Designing a minibinder for an NADPH-dependent FMN reductase

The starting design is a 66-residue minibinder that rests its first helix and the following loop against the target, an NADPH-dependent FMN reductase. All structures and effects described here come from computer modelling and remain untested by experiment.

Target sequence: MSVKIGYIVGSISSSSINRQVFEATKQLVPAGAELIEIPIADLPMYSPDWDANYPDSAREYKAAISNVDTVIVATPQYNDSLSGVLKNALDWASRPWGQHSFANKPVAVASASIASHGGAKAGGFVADILAFGQAKVLETQINVFVNEETFDASGAFAQLALVSETTEFLNTVVANAK

Starting design: GLNLEGDTPEDKLYRNLRFRAKLHLFFRRRREAEANGEPPPPEPDDMKPSEAELAEDPEYGAFLAQ

Modelled complex:
Amino acid sequence: MSVKIGYIVGSISSSSINRQVFEATKQLVPAGAELIEIPIADLPMYSPDWDANYPDSAREYKAAISNVDTVIVATPQYNDSLSGVLKNALDWASRPWGQHSFANKPVAVASASIASHGGAKAGGFVADILAFGQAKVLETQINVFVNEETFDASGAFAQLALVSETTEFLNTVVANAK
Amino acid sequence: GLNLEGDTPEDKLYRNLRFRAKLHLFFRRRREAEANGEPPPPEPDDMKPSEAELAEDPEYGAFLAQ
């Protein structure tokens, strides 16, 4: 039985750095696992006014989290923090009260940026949010510095060190999902 | 035609080369600033190239000429 890894791309820009990293990461998924995107773009802005009657997009999103063994949450670093769209998705996952989708869920954090820090500060905030929700957060993150050497023309990771680091990260994610 | 959301190999290459054009420009400008003893350029908010930026990228130009 394959391990289902949910993947949240924490940006919706058409030219998203994190989308490019997601596409490259898919090529490195180990045998016995599959990577399943959990979309967040259709979520409305969260409000507690919805708690008694969730919109279909929010119900489907929470179900997608429940249907996988583990989730990688990937964030850009926008304005020194995680993106607003990702924060909104995490807010939806946290509600209704007592039904937090990430409670006791194995999760891991990824980040990517063209700055040399690779989005590590935003990754730290995401890890803190998930830990507050009682997720089982993997201590190791992957923080990707995206530069002109990162991808080949096909969109695969071109750097052996990054391929190795990403592969090792994915293997750890799979091991912790069991 | 070429489609930024398409799944053909040509569509994927088209999309990737546009993304790479923006990366090439940013890191070229950063190298030039460093060589001149100047502060690095500000980081762009996204990797969406302008038409002017695409027109100046040799890799993208070679792709379109095919």

Along the binder's first helix, Leu13, Asn16 and Arg20 meet the target loop from Phe151 to Ser154, while Phe19 lies against the target's Ile17, Gln20 and Phe151. Further on, Leu23, His24 and Phe27 cover the target's stretch from Phe145 to Glu148, and Arg31 forms a salt bridge with that glutamate. The binder's Phe26, Glu43 and Met47 gather around the target's Ile114.

What happens with F19Y, in the first helix?

Prediction: Computed binding goes down. Phe19 sits against the target's Ile17, Gln20 and Phe151, whereas the tyrosine candidate cannot be placed on the target with confidence. The added hydroxyl may be hard to accommodate in this largely nonpolar spot.

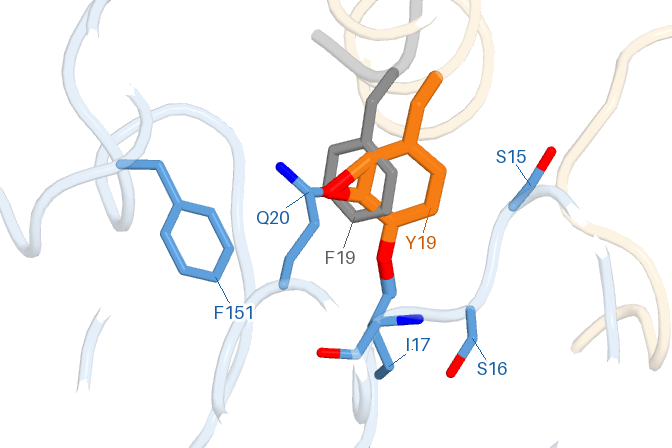
F19Y beside the target's Ile17, Gln20 and Phe151, with the old side chain gray, the new one orange and target residues blue. Only one of the repeated predictions is pictured each time, with dashes for its possible hydrogen bonds; the text counts only contacts that most of the models share.

How does the pair R30W/E43V fare?

Prediction: It is predicted to impair binding. Arg30 in the helix only grazes the target's Phe145, and Glu43 in the loop leans on the target's Ile114. With both replaced, the model finds no reliable binding position, and neither mutation can be singled out.

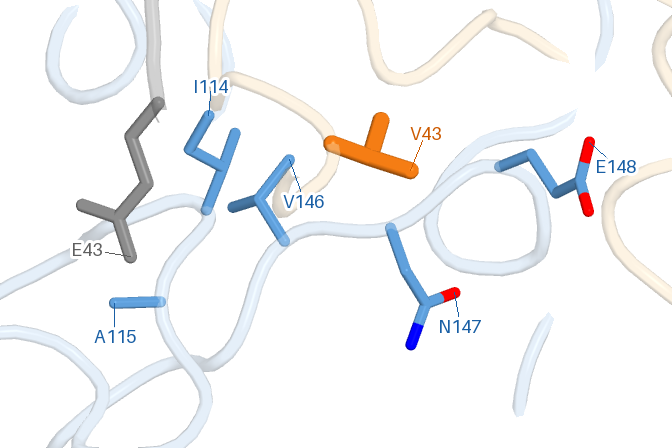
E43V, overlaid on the earlier design's pose, near the target's Ile114, Val146 and Glu148.

What does F27R do?

Prediction: Predicted affinity falls. The helix's Phe27 covers the target's Phe145, Asn147 and Glu148. Arginine could in principle pair with the glutamate, but the candidate's placement becomes uncertain, suggesting that the flat ring is worth more here than another charge.

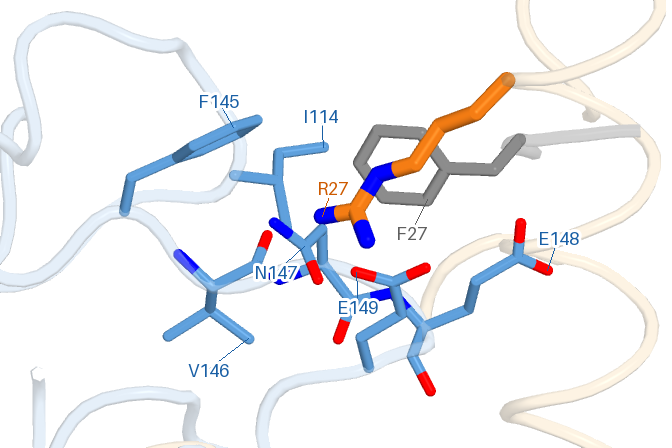
F27R, superimposed on the earlier design's pose, with the target's Phe145, Asn147 and Glu148.

What about D46F, in the loop?

Prediction: Computed binding goes up sharply. Asp46 hardly reaches the target's Ser13, while Phe46 settles against the target's Ile17 and Ile114, displacing the binder's Met47. The binder's Lys22 also gains a hydrogen bond to the target's Ser15, and Leu23 reaches the target's Phe151. A large ring probably gives the loop a firmer nonpolar anchor. This candidate becomes the best design so far.

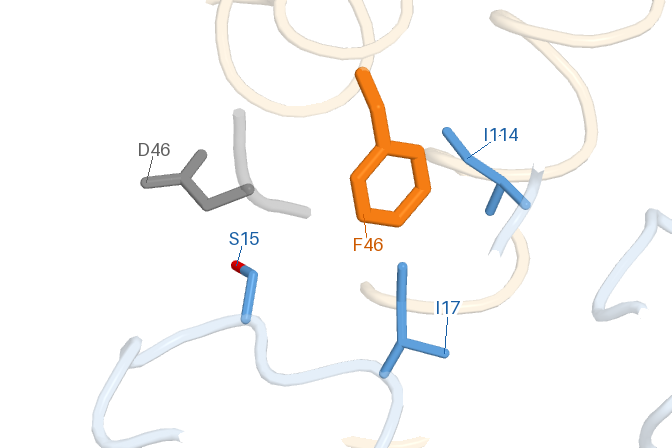
D46F, with the old binder laid onto the new pose, beside the target's Ser15, Ile17 and Ile114.

What follows from R20L in the first helix?

Prediction: Computed binding goes down. Arg20 donates a hydrogen bond to the backbone of the target's Phe151 and lies along Asp152 and Ala153. Leucine still touches the target's Phe151 and Ala153, but its side chain cannot make that bond, which likely explains the loss.

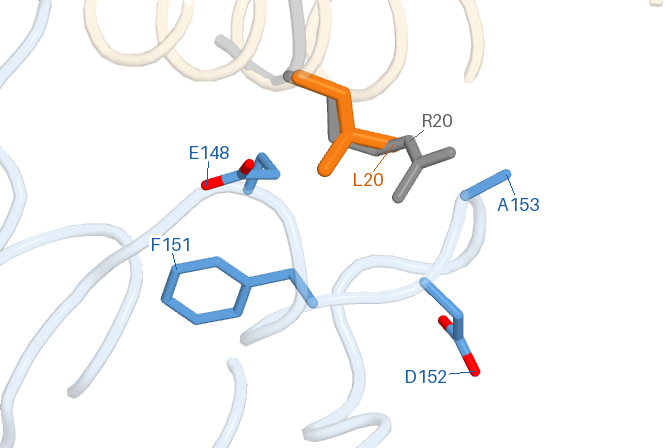
R20L next to the target's Phe151, Asp152 and Ala153.

How does H24R/E56A, with a mutation in each of the first two helices, compare?

Prediction: The pair is predicted to improve binding, and both mutations are carried forward. Arg24 rests on the target's Glu148 just as His24 did, and position 56 has no lasting contact before or after. A more positive binder may suit this acidic patch, but the contacts neither explain the gain nor show which mutation supplies it.

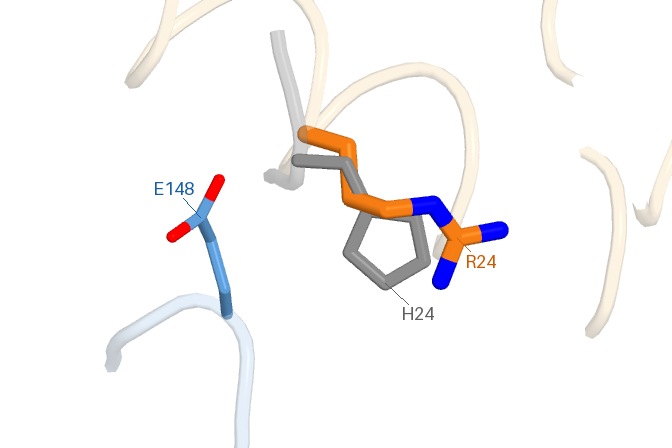
H24R beside the target's Glu148.

What is the effect of F26R?

Prediction: Predicted affinity falls steeply. Both side chains reach from the helix to the target's Ile114, but the binder's loop suffers. In the best design so far, that loop is modelled with Pro44 on the target's Ile17 and Asp45 hydrogen-bonded to the target's Tyr78 and Ile17 backbone. These contacts vanish with arginine, so the ring may help hold the loop in place.

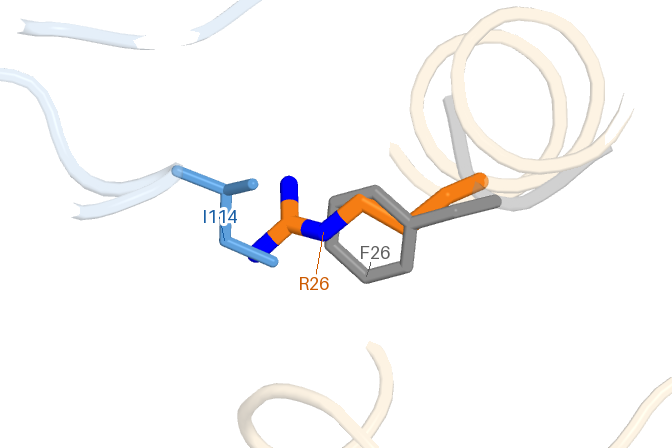
F26R next to the target's Ile114.

Where does K22D/P44N lead?

Prediction: Computed binding goes down. In the helix, Asp22 loses the hydrogen bond that Lys22 made to the target's Ser15. In the loop, Asn44 leaves the target's Ile17 and Ile114 and merely brushes Gln77, Tyr78 and Asn79. The binder's Phe46 moves onto the isoleucines, and Asp45 loses its hydrogen bonds. Removing the rigid proline could cause this rearrangement, though the two effects are not separated.

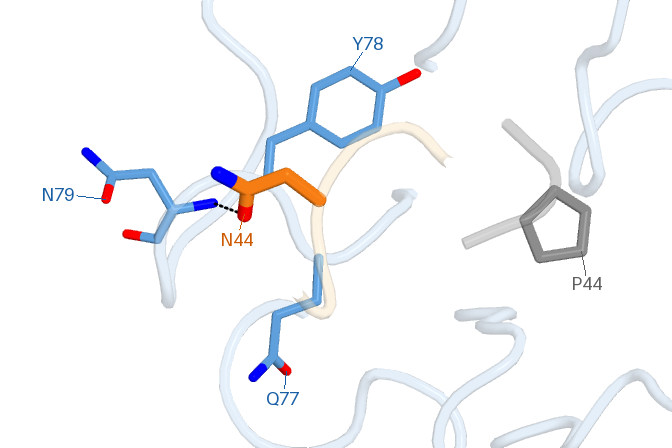
P44N, with the old binder placed on the new pose, near the target's Gln77, Tyr78 and Asn79.

What comes of combining L23V/F46M?

Prediction: The combination is predicted to impair binding severely. Leu23 lies on the target's Val146 and Phe151, whereas the shorter valine meets the more polar Asn147 and Glu148. Phe46, which now rests on the target's Tyr78, gives way to a methionine that scarcely touches it, and the binder's Pro44 comes off the target's Ile17. Lost nonpolar packing at either position could be responsible.

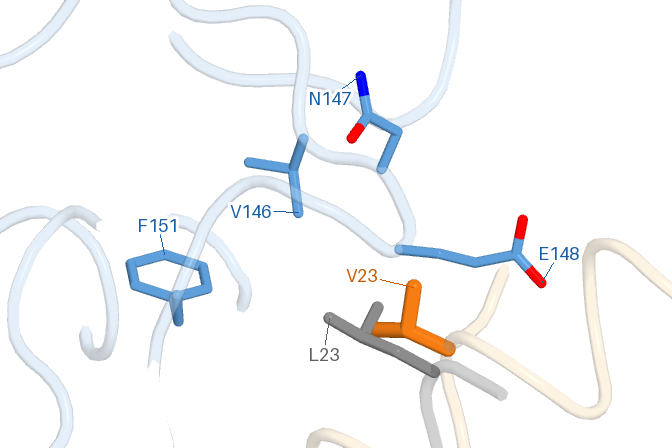
L23V among the target's Val146, Asn147, Glu148 and Phe151.

And K22L, in the first helix?

Prediction: Predicted affinity rises, and the mutation is kept. Leucine gives up the lysine's hydrogen bond to the target's Ser15 and only skims that residue. However, the backbones of the binder's Pro44 and Asp45 now bond to it, and Asp45 adds a hydrogen bond to the target's Ser11. An uncharged, nonpolar side chain may let the loop settle against this serine, something not seen in the earlier candidate with Asp22.

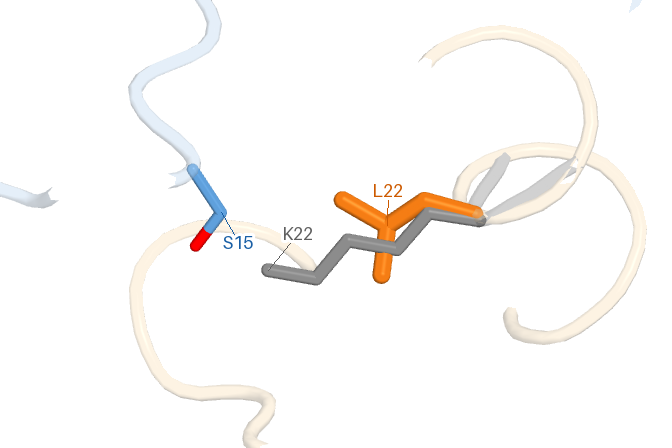
K22L beside the target's Ser15.

How does the conservative loop mutation D45E fare?

Prediction: Computed binding goes down. Glutamate keeps the hydrogen bonds to the target's Ser11, Tyr78 and Ile17 backbone, but the bonds from the binder's own backbone to the target's Ser13 and Ser15 disappear. The binder's Phe19 also loses touch with the target's Ser15 and Ser16. The extra methylene probably pushes the loop outward, so length matters even when the charge is unchanged.

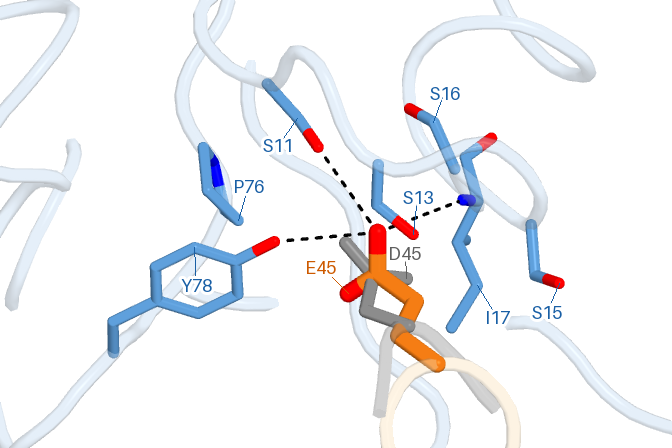
D45E with the target's Ser11, Ser13, Ser15, Ile17 and Tyr78.

What does F19V do?

Prediction: It is predicted to impair binding. Phe19 spans the target's Ser15, Ser16, Ile17, Gln20 and Phe151, of which valine reaches only Gln20. Together with the tyrosine result, this suggests a site that favors a large ring without a polar tip.

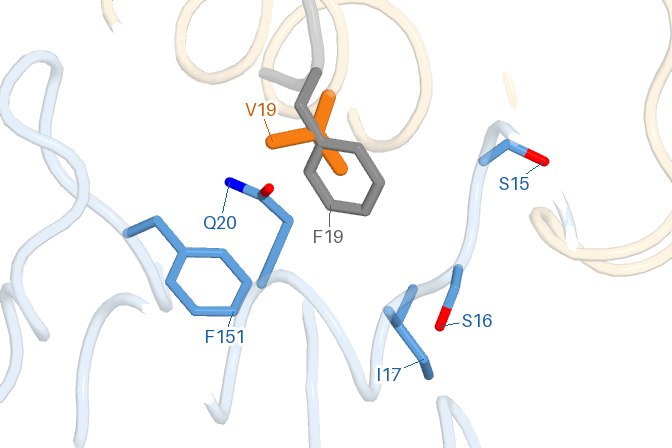
F19V near the target's Ser15, Ile17, Gln20 and Phe151.

What about L13F/R30A, toward opposite ends of the first helix?

Prediction: Predicted affinity drops a long way. Phe13 makes poorer contact with the target's Ala153 than leucine did, and Ala30 loses the arginine's faint touch on the target's Ile114. The binder's Asn16 trades its hydrogen bond to the target's Ser154 backbone for one to Asp152. Its Lys12 gains a salt bridge to the target's Glu23 but also nears the like-charged Lys26 there. The bulky ring may shift the helix, although it is not tested alone.

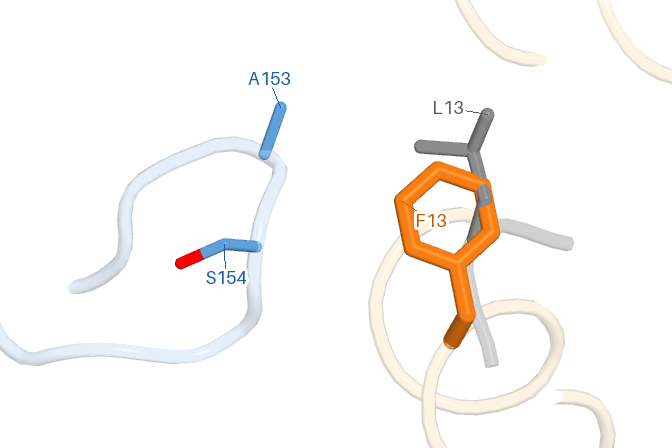
L13F beside the target's Ala153 and Ser154.

What happens with R30S by itself?

Prediction: Computed binding stays about level, and the mutation is not adopted. Serine loses the marginal contact with the target's Ile114 at no evident cost. Arg30 thus seems dispensable, which points toward Phe13 as the likelier problem in the previous pair.

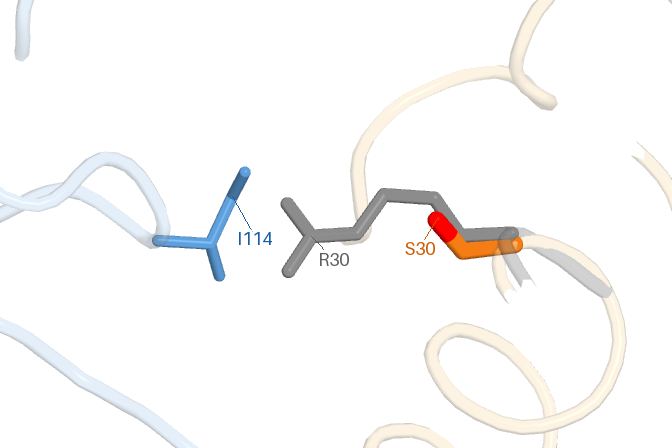
R30S near the target's Ile114.

What is the effect of K48R in the loop?

Prediction: Predicted affinity is essentially unchanged, so Lys48 stays. Lysine just grazes the target's Ser14, while arginine forms a hydrogen bond to the target's Ser15. A bond at the edge of the interface may do little more than replace one with water.

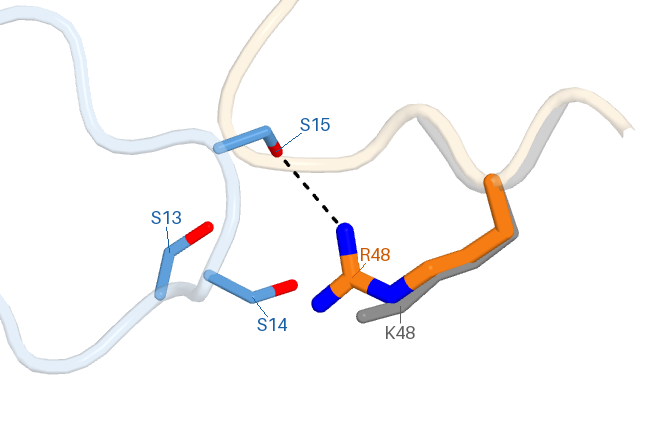
K48R alongside the target's Ser13, Ser14 and Ser15.

How does F46Q compare?

Prediction: Computed binding goes down sharply. Phe46 lies against the target's Tyr78, but glutamine finds no stable partner. The binder's Pro44 also loses its hold on the target's Ser15 and Ile17, and Asp45 its bond to the target's Ser11. The ring appears to steady the whole loop, consistent with the weaker predictions for designs carrying aspartate or methionine here.

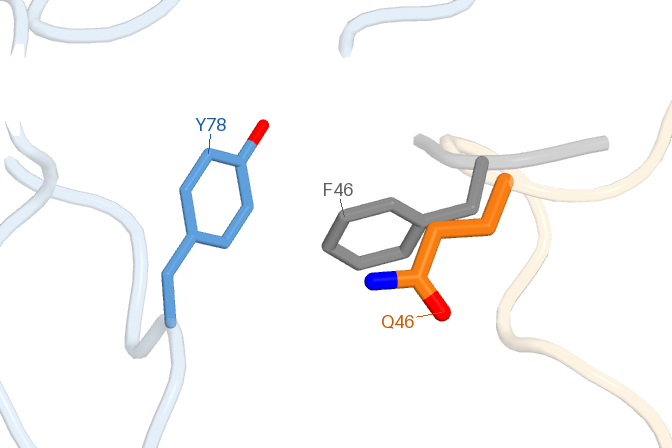
F46Q next to the target's Tyr78.

What does R24V/P44L bring?

Prediction: The pair is predicted to impair binding greatly. Val24 sits against the target's Glu148, which Arg24 by now only brushes. Leu44 touches the target's Ser15 but lacks the proline's backbone hydrogen bond to it and its packing on the target's Ile17 and Ile114. The binder's Asp45 also loses its bond to the target's Ser11. Both candidates lacking Pro44 have a disturbed loop, which suggests that proline sets its shape, but each carries a second mutation.

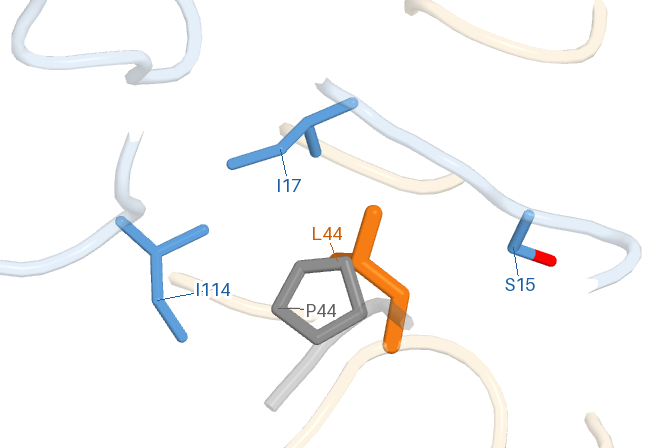
P44L with the target's Ser15, Ile17 and Ile114.

The best design overall is the K22L candidate, which carries K22L/H24R/D46F/E56A. Its predicted binding is far better than that of the start, and its interface is modelled with confidence.

Final design: GLNLEGDTPEDKLYRNLRFRALLRLFFRRRREAEANGEPPPPEPDFMKPSEAELAADPEYGAFLAQ

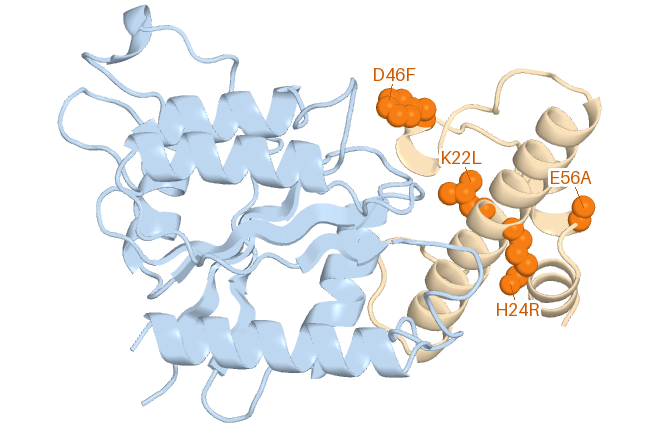
The final complex, with the target pale blue, the binder pale orange and side chains that differ from the start as orange spheres.

What does this target want from a binder?

The predictions favor a helix with phenylalanines at 19, 26 and 27, facing the target's Ile17 and Phe151, its Ile114, and its Asn147 and Glu148, respectively. They favor arginine at 20 for a hydrogen bond to the target's backbone, and leucine over lysine at 22. Leucines at 13 and 23 and the H24R/E56A pair also appear preferable, though that evidence comes from paired mutations. The binder's Asn16 and Arg31 supply polar contacts but are never varied.

In the binder's loop, the predictions favor a short aspartate at 45 to bond with the target's serine-rich loop and Tyr78, an aromatic ring at 46, and probably proline at 44. The mutations to avoid are those that shrink the interface rings or make them polar, lengthen Asp45 or remove the hydrogen bond from Arg20. Positions 30 and 48 tolerate serine and arginine, respectively, with little change in computed binding.